# Fitting a minibinder to a beta/gamma crystallin

How can a small protein cover exposed hydrophobic side chains while satisfying the charges and backbone groups between them? That is the problem posed by a patch of strands and loops on a beta/gamma crystallin from unclassified Hyphomicrobiales, possibly one domain of a larger protein.

Target sequence: MNRYCALALLLFVGSWPAQAGSPADQGFRKLTGPQIRMVLVGKTFTDETHFSNRYKADGTIDGFSMGKKILNTWRIVTDELCITNSFGELCYAVWKKGTDVQLVYKYSDITLYGSIK

Starting binder, 93 residues: SELEMTEEEKKAAFKFLKRLIRLVKKEGLPFDEGIEKALEEFVEKNKDKFSPEQIKKIAKKLKRKAVLFFHFGQFVDPDNPEDDEILEEIIDL

This is the structural model for those sequences.
């Protein structure tokens, strides 16, 4: 009986494997605009290898990206984080799980992944 | 992961990012419009060479690289070969 239960669970698990996809499937929660501000202000968002960006209360982002110093700006629009640089502005949903954060552009699976320090 | 690219796909991404930079920095398009135009050009150039499913998969990868480029590529000059290494690093992310 235990072997049949284990096999049945394996079959059901095989029917369940979520592809690597949405932040929700990975246990992330979407932040509201006020929550985005609370999480980011005074903190550094980094992947430890390609970028390290400190979010300041005055709406500036100070840090490094691909080994170069950056000066970007940020603002909250409804429940999205909008970042402006020399290219213009893109806006993201922000998803969080513990210290892990993903920026998700529009309706895509595209994310910038890092942690808050 | 979905970020894995063949050598042919990496070459396509390199051309795509250079085109995107020119559309934005030289022609003055907003970045999101530059993404769409560069993607449309890629699809048109390759629609007779690849299946629709192949085109869709490659275009998804290119769009992902465009968003990464927004964050990492703002100092890249498309006409300066010394900056090509930065594009290659973004492509390998």

Every statement about binding rests on evaluating predicted structures, with nothing measured. The binder initially meets the target mainly through its third helix. Each mutant is made from the running best and compared with it. Substitutions are always in the binder, and target residues are labelled as such.

## Mutant 1

Q: Loop residue Q74 rests against target N85 and F87. What does Q74→K do?

A: It is expected to enhance affinity and becomes the running best. K74 only grazes target K68 and F87, but binder R64 gains a hydrogen bond to the backbone of target I110, and V67 reaches target L90. The benefit may be indirect.

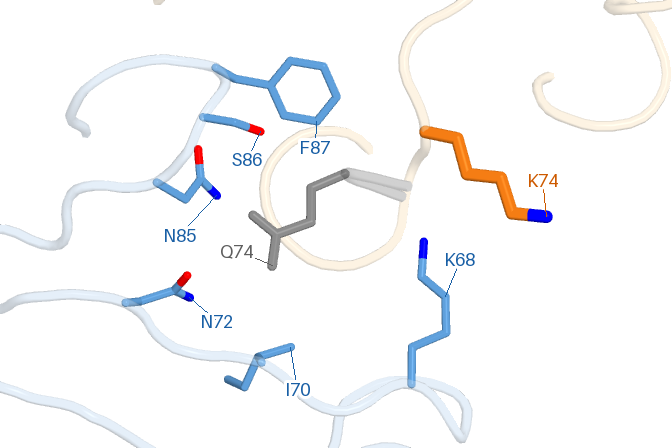
Q74→K near target K68, N85 and F87, with the old side chain gray, the new one orange and target residues blue. Here and below, any dashes link polar atoms that lie close in one sampled model; the text follows the consensus of the predictions, so the two can differ.

## Mutant 2

Q: In helix 2, F31 covers target F87 and L90, while E36 brushes target Y105 and K106. Loop residue E4 has no stable contact. How do E4→R, F31→L and E36→A fare together?

A: They are expected to reduce affinity greatly and are discarded. The binder shifts, L31 keeps only target L90, and R4 and A36 make no lasting contact. Losing the ring against target F87 may contribute.

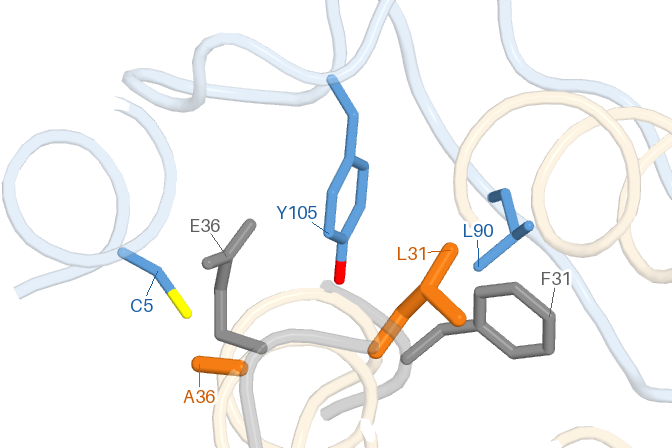
F31→L and E36→A near target L90 and Y105, with the old binder overlaid on the new pose.

## Mutant 3

Q: I35 touches target Y105, K60 target D109, and F75 target F87. In helix 3, F70 spans target I83, N85 and F87 through L90. What follows from I35→F, K60→H, F70→L and F75→V?

A: A large reduction in affinity is expected, so none is kept. In a shifted pose, F35 meets target L10, H60 hydrogen-bonds to target D109, and V75 moves to target S65, M66 and K68. L70 covers less, and binder F31 loses target F87 and L90, possibly outweighing those gains.

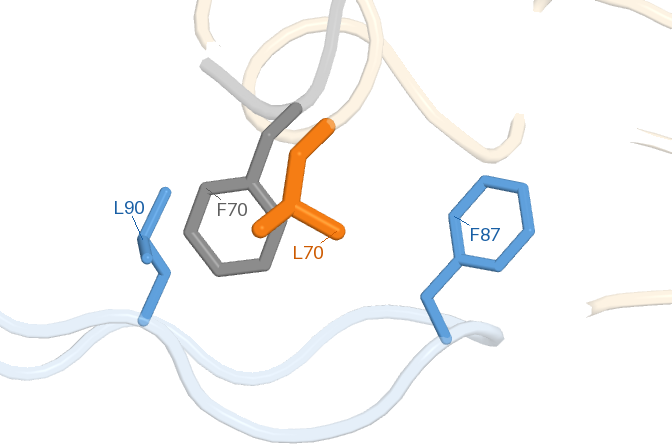
F70→L near target F87 and L90, with the old binder overlaid on the new pose.

## Mutant 4

Q: G73, in helix 3, scarcely reaches target F87. What about G73→V?

A: Expected affinity is essentially unchanged, and glycine stays. Valine packs against target F87, but the binder shifts and its V67 loses target L90. Gains and losses seem to cancel.

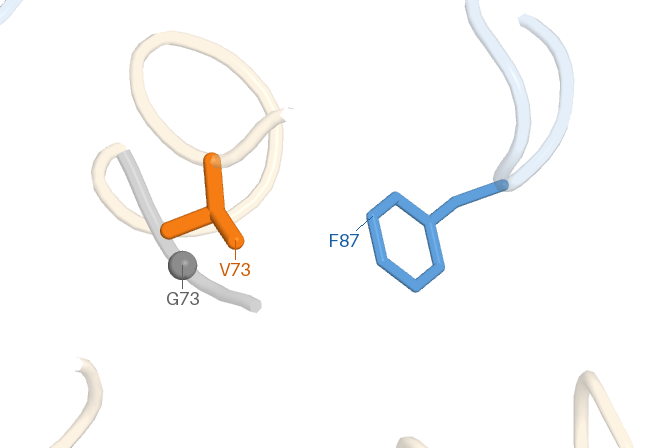
G73→V beside target F87.

## Mutant 5

Q: F31 and F70 both contact target F87 and L90, and D32 skims target E89, L90, Y105 and K106. What do F31→L, D32→I and F70→H do?

A: The trio is expected to reduce affinity sharply and is dropped. L31 and I32 both meet target L90. H70 hydrogen-bonds to target Y92 and the G88 backbone but leaves F87. Those bonds may not repay the burial of a polar ring, though no substitution can be singled out.

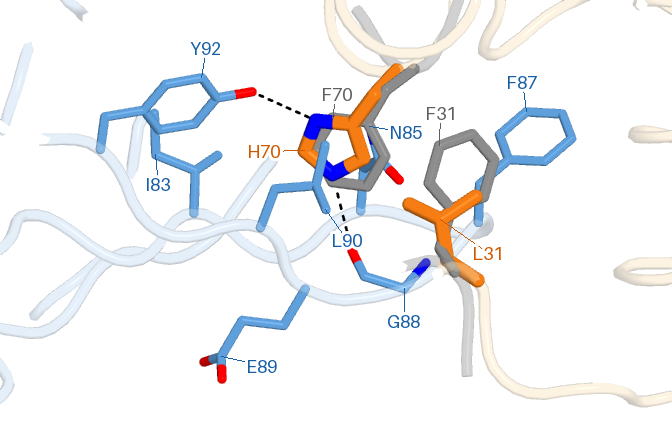
F70→H and F31→L among target N85, F87, G88, L90 and Y92.

## Mutant 6

Q: M5 has no stable contact, V67 touches target L90, Y92, Y105 and T111, F70 lies along the target's F87 loop, and K74 grazes target K68 and F87. How do M5→L, V67→I, F70→K and K74→P fare?

A: This mutant is expected to enhance affinity, and all four carry forward. The pose shifts, with I67 on target L90, Y105 and I110, P74 on target N85 and F87, and L5 still free. K70 keeps the backbone hydrogen bond to target N85, packs on F87, G88 and L90, and bonds to the E89 backbone. Lysine's hydrocarbon stem and polar tip plausibly suit this mixed surface, but the credit is shared.

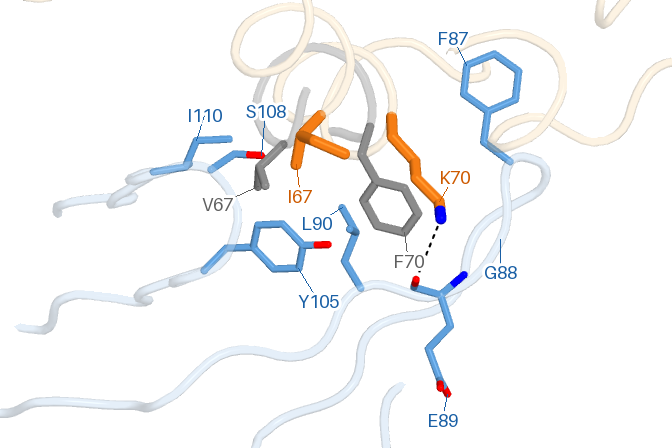
F70→K and V67→I near target F87, E89, L90, Y105 and I110.

## Mutant 7

Q: Loop residue L3 brushes target D109, while L29 and Q54 have no stable contact. What comes of L3→F, L29→I and Q54→E?

A: Little change in affinity is expected, and the running best stands. F3 packs against target D109, but a ring probably gains little from a carboxylate. The other two stay off the interface.

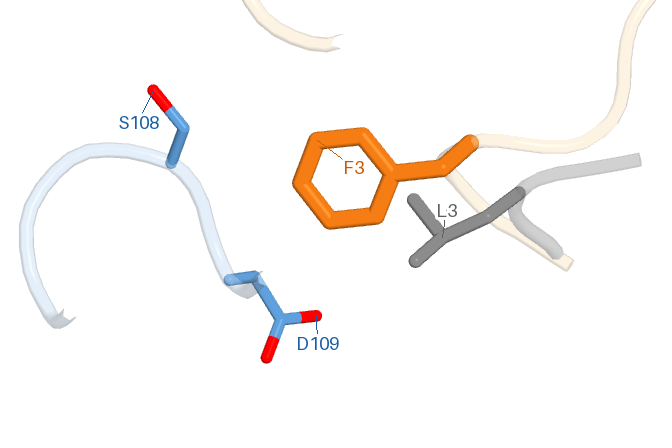
L3→F near target S108 and D109.

## Mutant 8

Q: I35 and A59 have no stable contact here, and loop residue F75 leans on target K68 and I70. What do I35→T, A59→E and F75→N do?

A: Together they are expected to enhance affinity, giving a new running best. N75 stays against target K68 and hydrogen-bonds to the K69 backbone. That bond is a plausible cause, although T35 and E59 could help without touching the target.

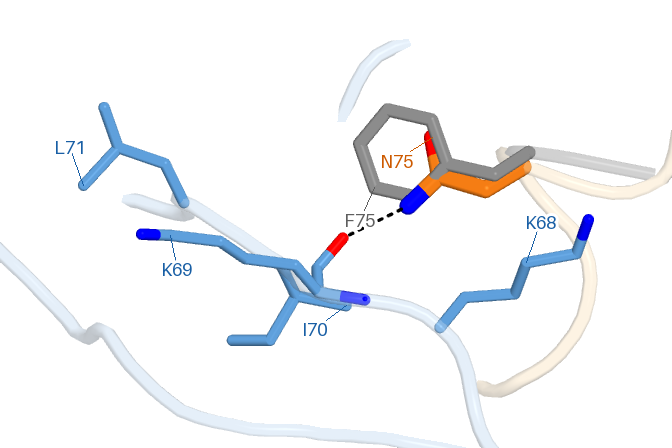
F75→N beside target K68, K69 and I70.

## Mutant 9

Q: In helix 3, R64 bonds to the backbone of target D109 and packs on I110, and F72 sits against target F51, M66 and L112. In helix 4, I86 touches target M66 and K68. What about R64→Q, F72→S and I86→V?

A: Affinity is expected to fall steeply, and the set is rejected. The binder shifts, Q64 loses contact, and V86 keeps only target K68. S72 makes a backbone hydrogen bond to target S65 but is probably too small and polar for the hydrophobic cluster.

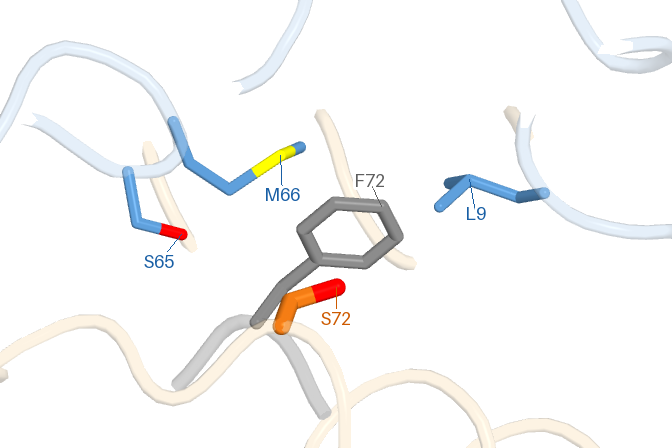
F72→S near target S65 and M66, with the old binder overlaid on the new pose.

## Mutant 10

Q: L3 touches target D109, F31 target F87, F72 the target's F51 cluster, and I86 target M66 and K68. How do L3→F, F31→N, F72→N and I86→L fare?

A: They are expected to reduce affinity severely and are not kept. No reliable pose emerges, so the new contacts are unknown. Replacing two interface rings with amides is a likely cause.

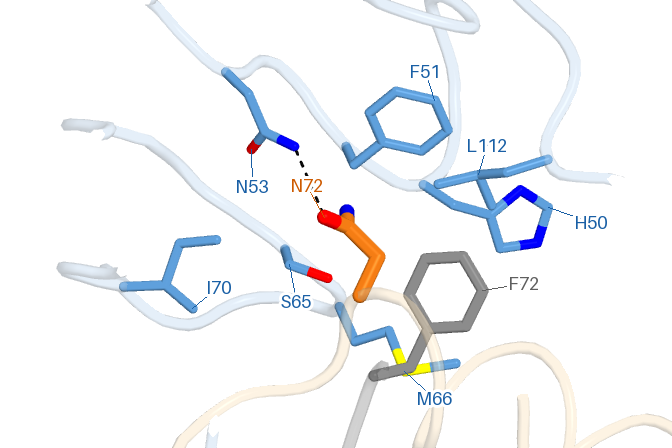
F72→N with target H50, F51, M66 and L112.

## Mutant 11

Q: F69, in helix 3, packs against target F87. What does F69→Y do?

A: One added hydroxyl is expected to reduce affinity greatly, so phenylalanine stays. Y69 still meets target F87, while binder I67 loses target L90 and R64 trades its backbone bond to target D109 for a salt bridge. The contacts do not readily explain so large an effect.

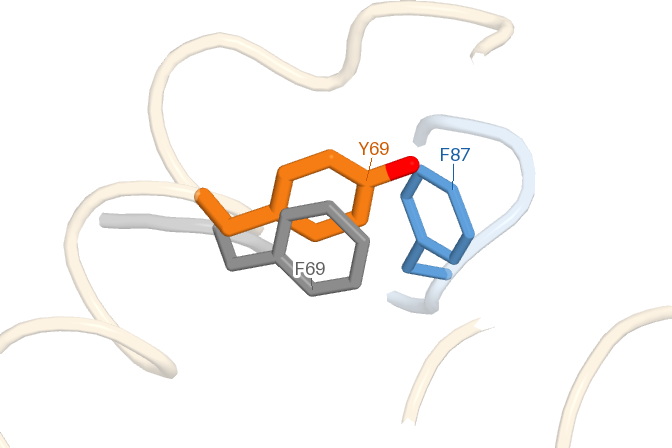
F69→Y beside target F87.

## Mutant 12

Q: R64 holds target D109 and I110, F72 covers target F51, M66 and L112, D83 forms a salt bridge with target K68, and L93 touches target H50. What follows from R64→E, F72→H, D83→Y and L93→I?

A: Much weaker affinity is expected, and all four are dropped. I93 adds target M66, but H72 loses target L112, Y83 gives up the salt bridge, and E64 loses its bond to target D109. An acid near that aspartate may also be repelled.

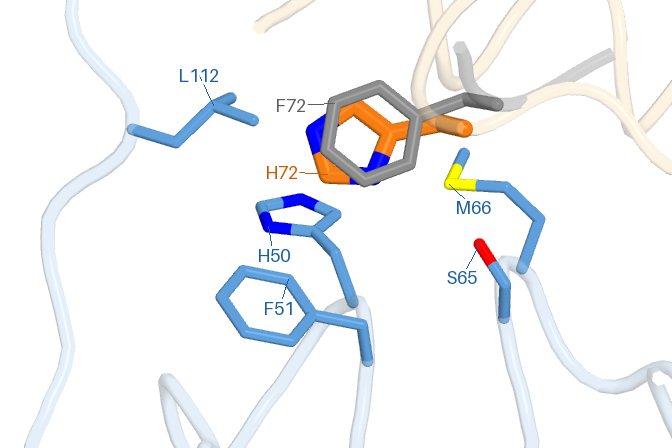
F72→H among target F51, S65, M66 and L112.

## Mutant 13

Q: L3 touches target D109, F69 target F87, and P74 target N85 and F87. Binder E89 hydrogen-bonds to target H50 and packs on M66. What do L3→F, F69→I, P74→Y and E89→K do?

A: The combination is expected to reduce affinity heavily and is set aside. Y74 adds hydrogen bonds to target N72 and S86, and I69 keeps target F87. However, F3 only skims target D109 and K89 loses target H50. That lost bond or the missing ring at 69 may matter.

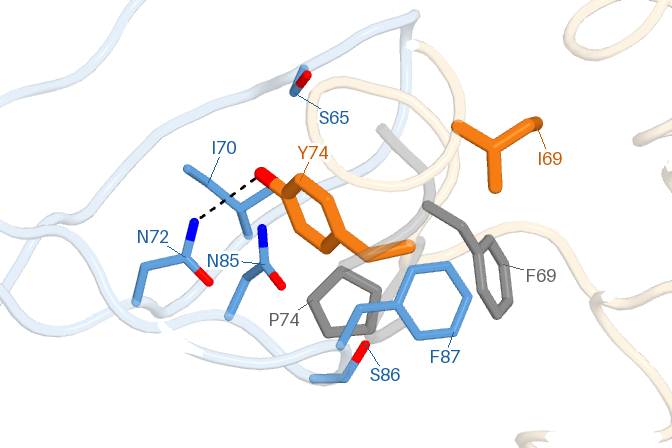
P74→Y and F69→I near target N72, N85, S86 and F87.

## Mutant 14

Q: I67, in helix 3, contacts target L90, Y105 and I110. What about I67→V?

A: Expected affinity hardly moves, and isoleucine remains. Valine reaches the same partners, suggesting that V67→I contributed little to mutant 6.

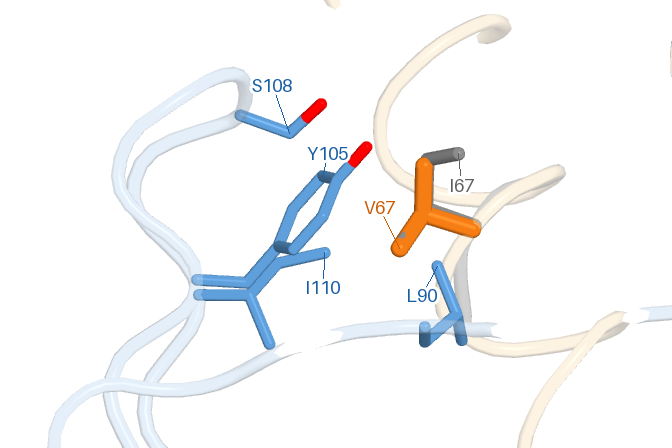
I67→V near target L90, Y105 and I110.

## Mutant 15

Q: I67 sits on target L90, Y105 and I110, G73 grazes target F87, and I90 grazes target M66. How do I67→F, G73→Y and I90→S fare?

A: A steep drop in affinity is expected, so they are discarded. F67 leaves target L90 and adds Y92 and S108, Y73 meets target M66, and S90 loses contact. The pose shifts, perhaps to accommodate the two rings.

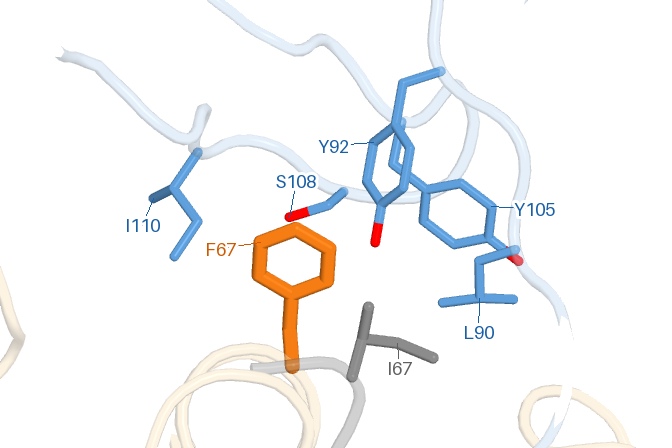
I67→F among target L90, Y92, Y105, S108 and I110.

## Mutant 16

Q: F31 packs against target F87. What does F31→L do alone?

A: It is expected to reduce affinity greatly, and F31 is retained. Leucine makes no stable contact, the binder shifts, and its I67 loses target L90. The ring appears to steady the pose, which may partly explain mutants 2, 5 and 10.

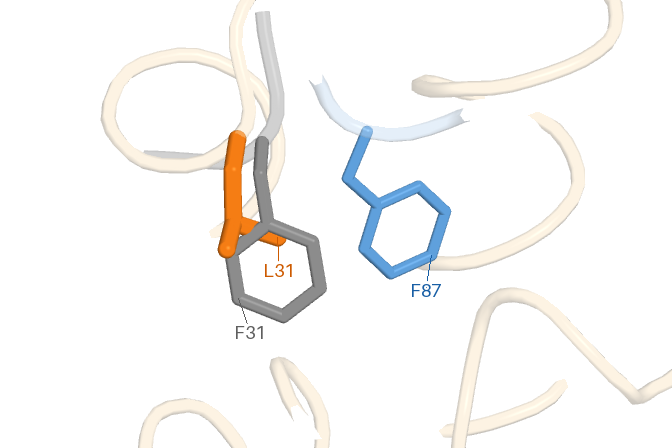
F31→L near target F87, with the old binder overlaid on the new pose.

## Mutant 17

Q: I67 touches target L90, Y105 and I110, N75 bonds to the backbone of target K69, and E89 and L93 both meet target H50. What comes of I67→L, N75→F, E89→D and L93→H?

A: These are expected to reduce affinity substantially, and none carries forward. F75 spreads over target S65, M66, K68 and I70 but loses the hydrogen bond. L67 loses target L90, and D89 and H93 leave target H50 for the region around L10. Broader packing at 75 apparently cannot compensate.

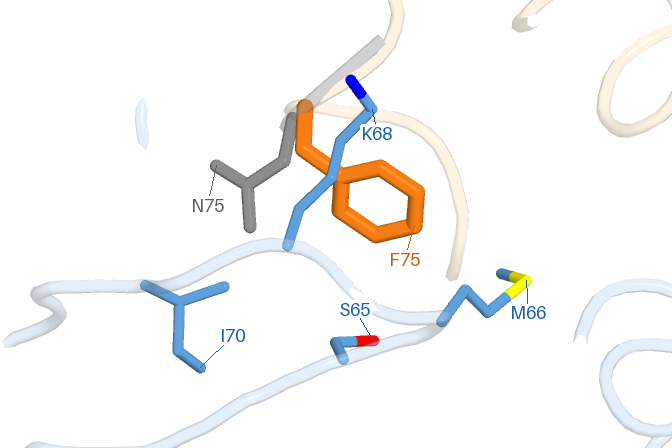
N75→F near target S65, M66, K68 and I70, with the old binder overlaid on the new pose.

## Mutant 18

Q: H71 hydrogen-bonds to target Y92 and packs on it and L112. F72 covers target F51, M66 and L112, G73 grazes target F87, and L93 touches target H50. What do H71→E, F72→M, G73→R and L93→W do?

A: Affinity is expected to decline sharply, leaving the running best in place. E71 keeps target Y92 but loses L112. M72 and W93 retain the old partners, and R73 bonds to the backbone of target M66. Placing a charge at 71 near hydrophobic residues may be costly, though it is not tested alone.

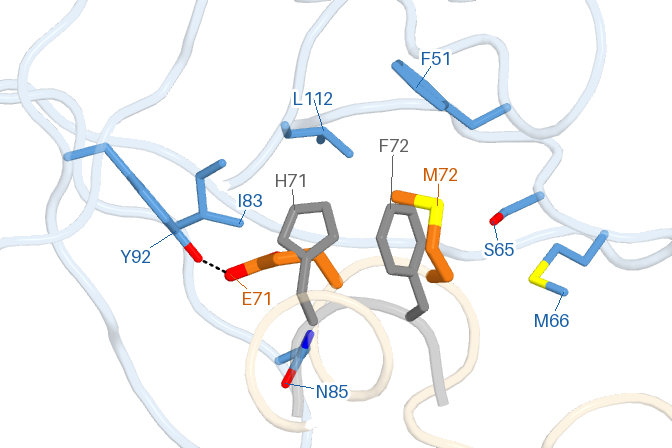
H71→E and F72→M near target F51, M66, Y92 and L112.

## What this target wants

The best design overall is mutant 8, which has a confidently predicted interface and is expected to enhance affinity greatly over the start. It carries M5→L, I35→T, A59→E, V67→I, F70→K, Q74→P and F75→N.

Final sequence: SELELTEEEKKAAFKFLKRLIRLVKKEGLPFDEGTEKALEEFVEKNKDKFSPEQIKKIEKKLKRKAILFKHFGPNVDPDNPEDDEILEEIIDL

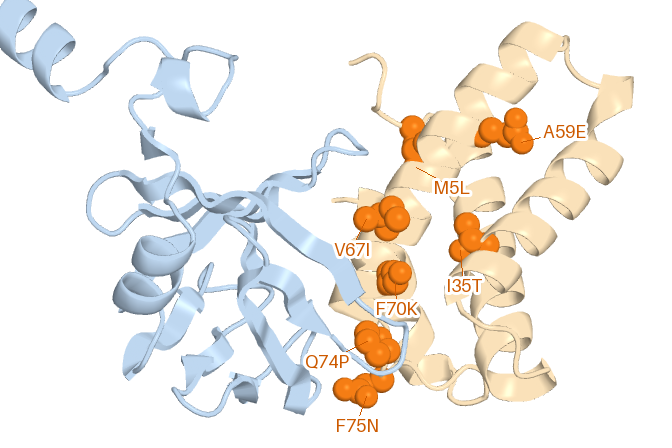
The final complex, with the target pale blue, the binder pale orange and side chains that differ from the start as orange spheres.

The predictions favor surrounding target F87 with binder F31, F69 and P74. Single substitutions argue most clearly for phenylalanine at 31 and 69, where leucine and tyrosine, respectively, are costly. At 67, either valine or isoleucine suits target L90, Y105 and I110.

Evidence elsewhere comes from combined substitutions and is less certain. It favors F72 against target F51, M66 and L112, and H71 against target Y92. Around these, it favors polar groups with specific partners: binder R64, K70 and N75 reach the backbones of target D109, E89 and K69, respectively, while binder D83 pairs with target K68 and binder E89 with target H50.

The predictions discourage small or polar replacements at 72, bulky rings at 67 and 73 together, and giving up those polar partnerships for extra packing.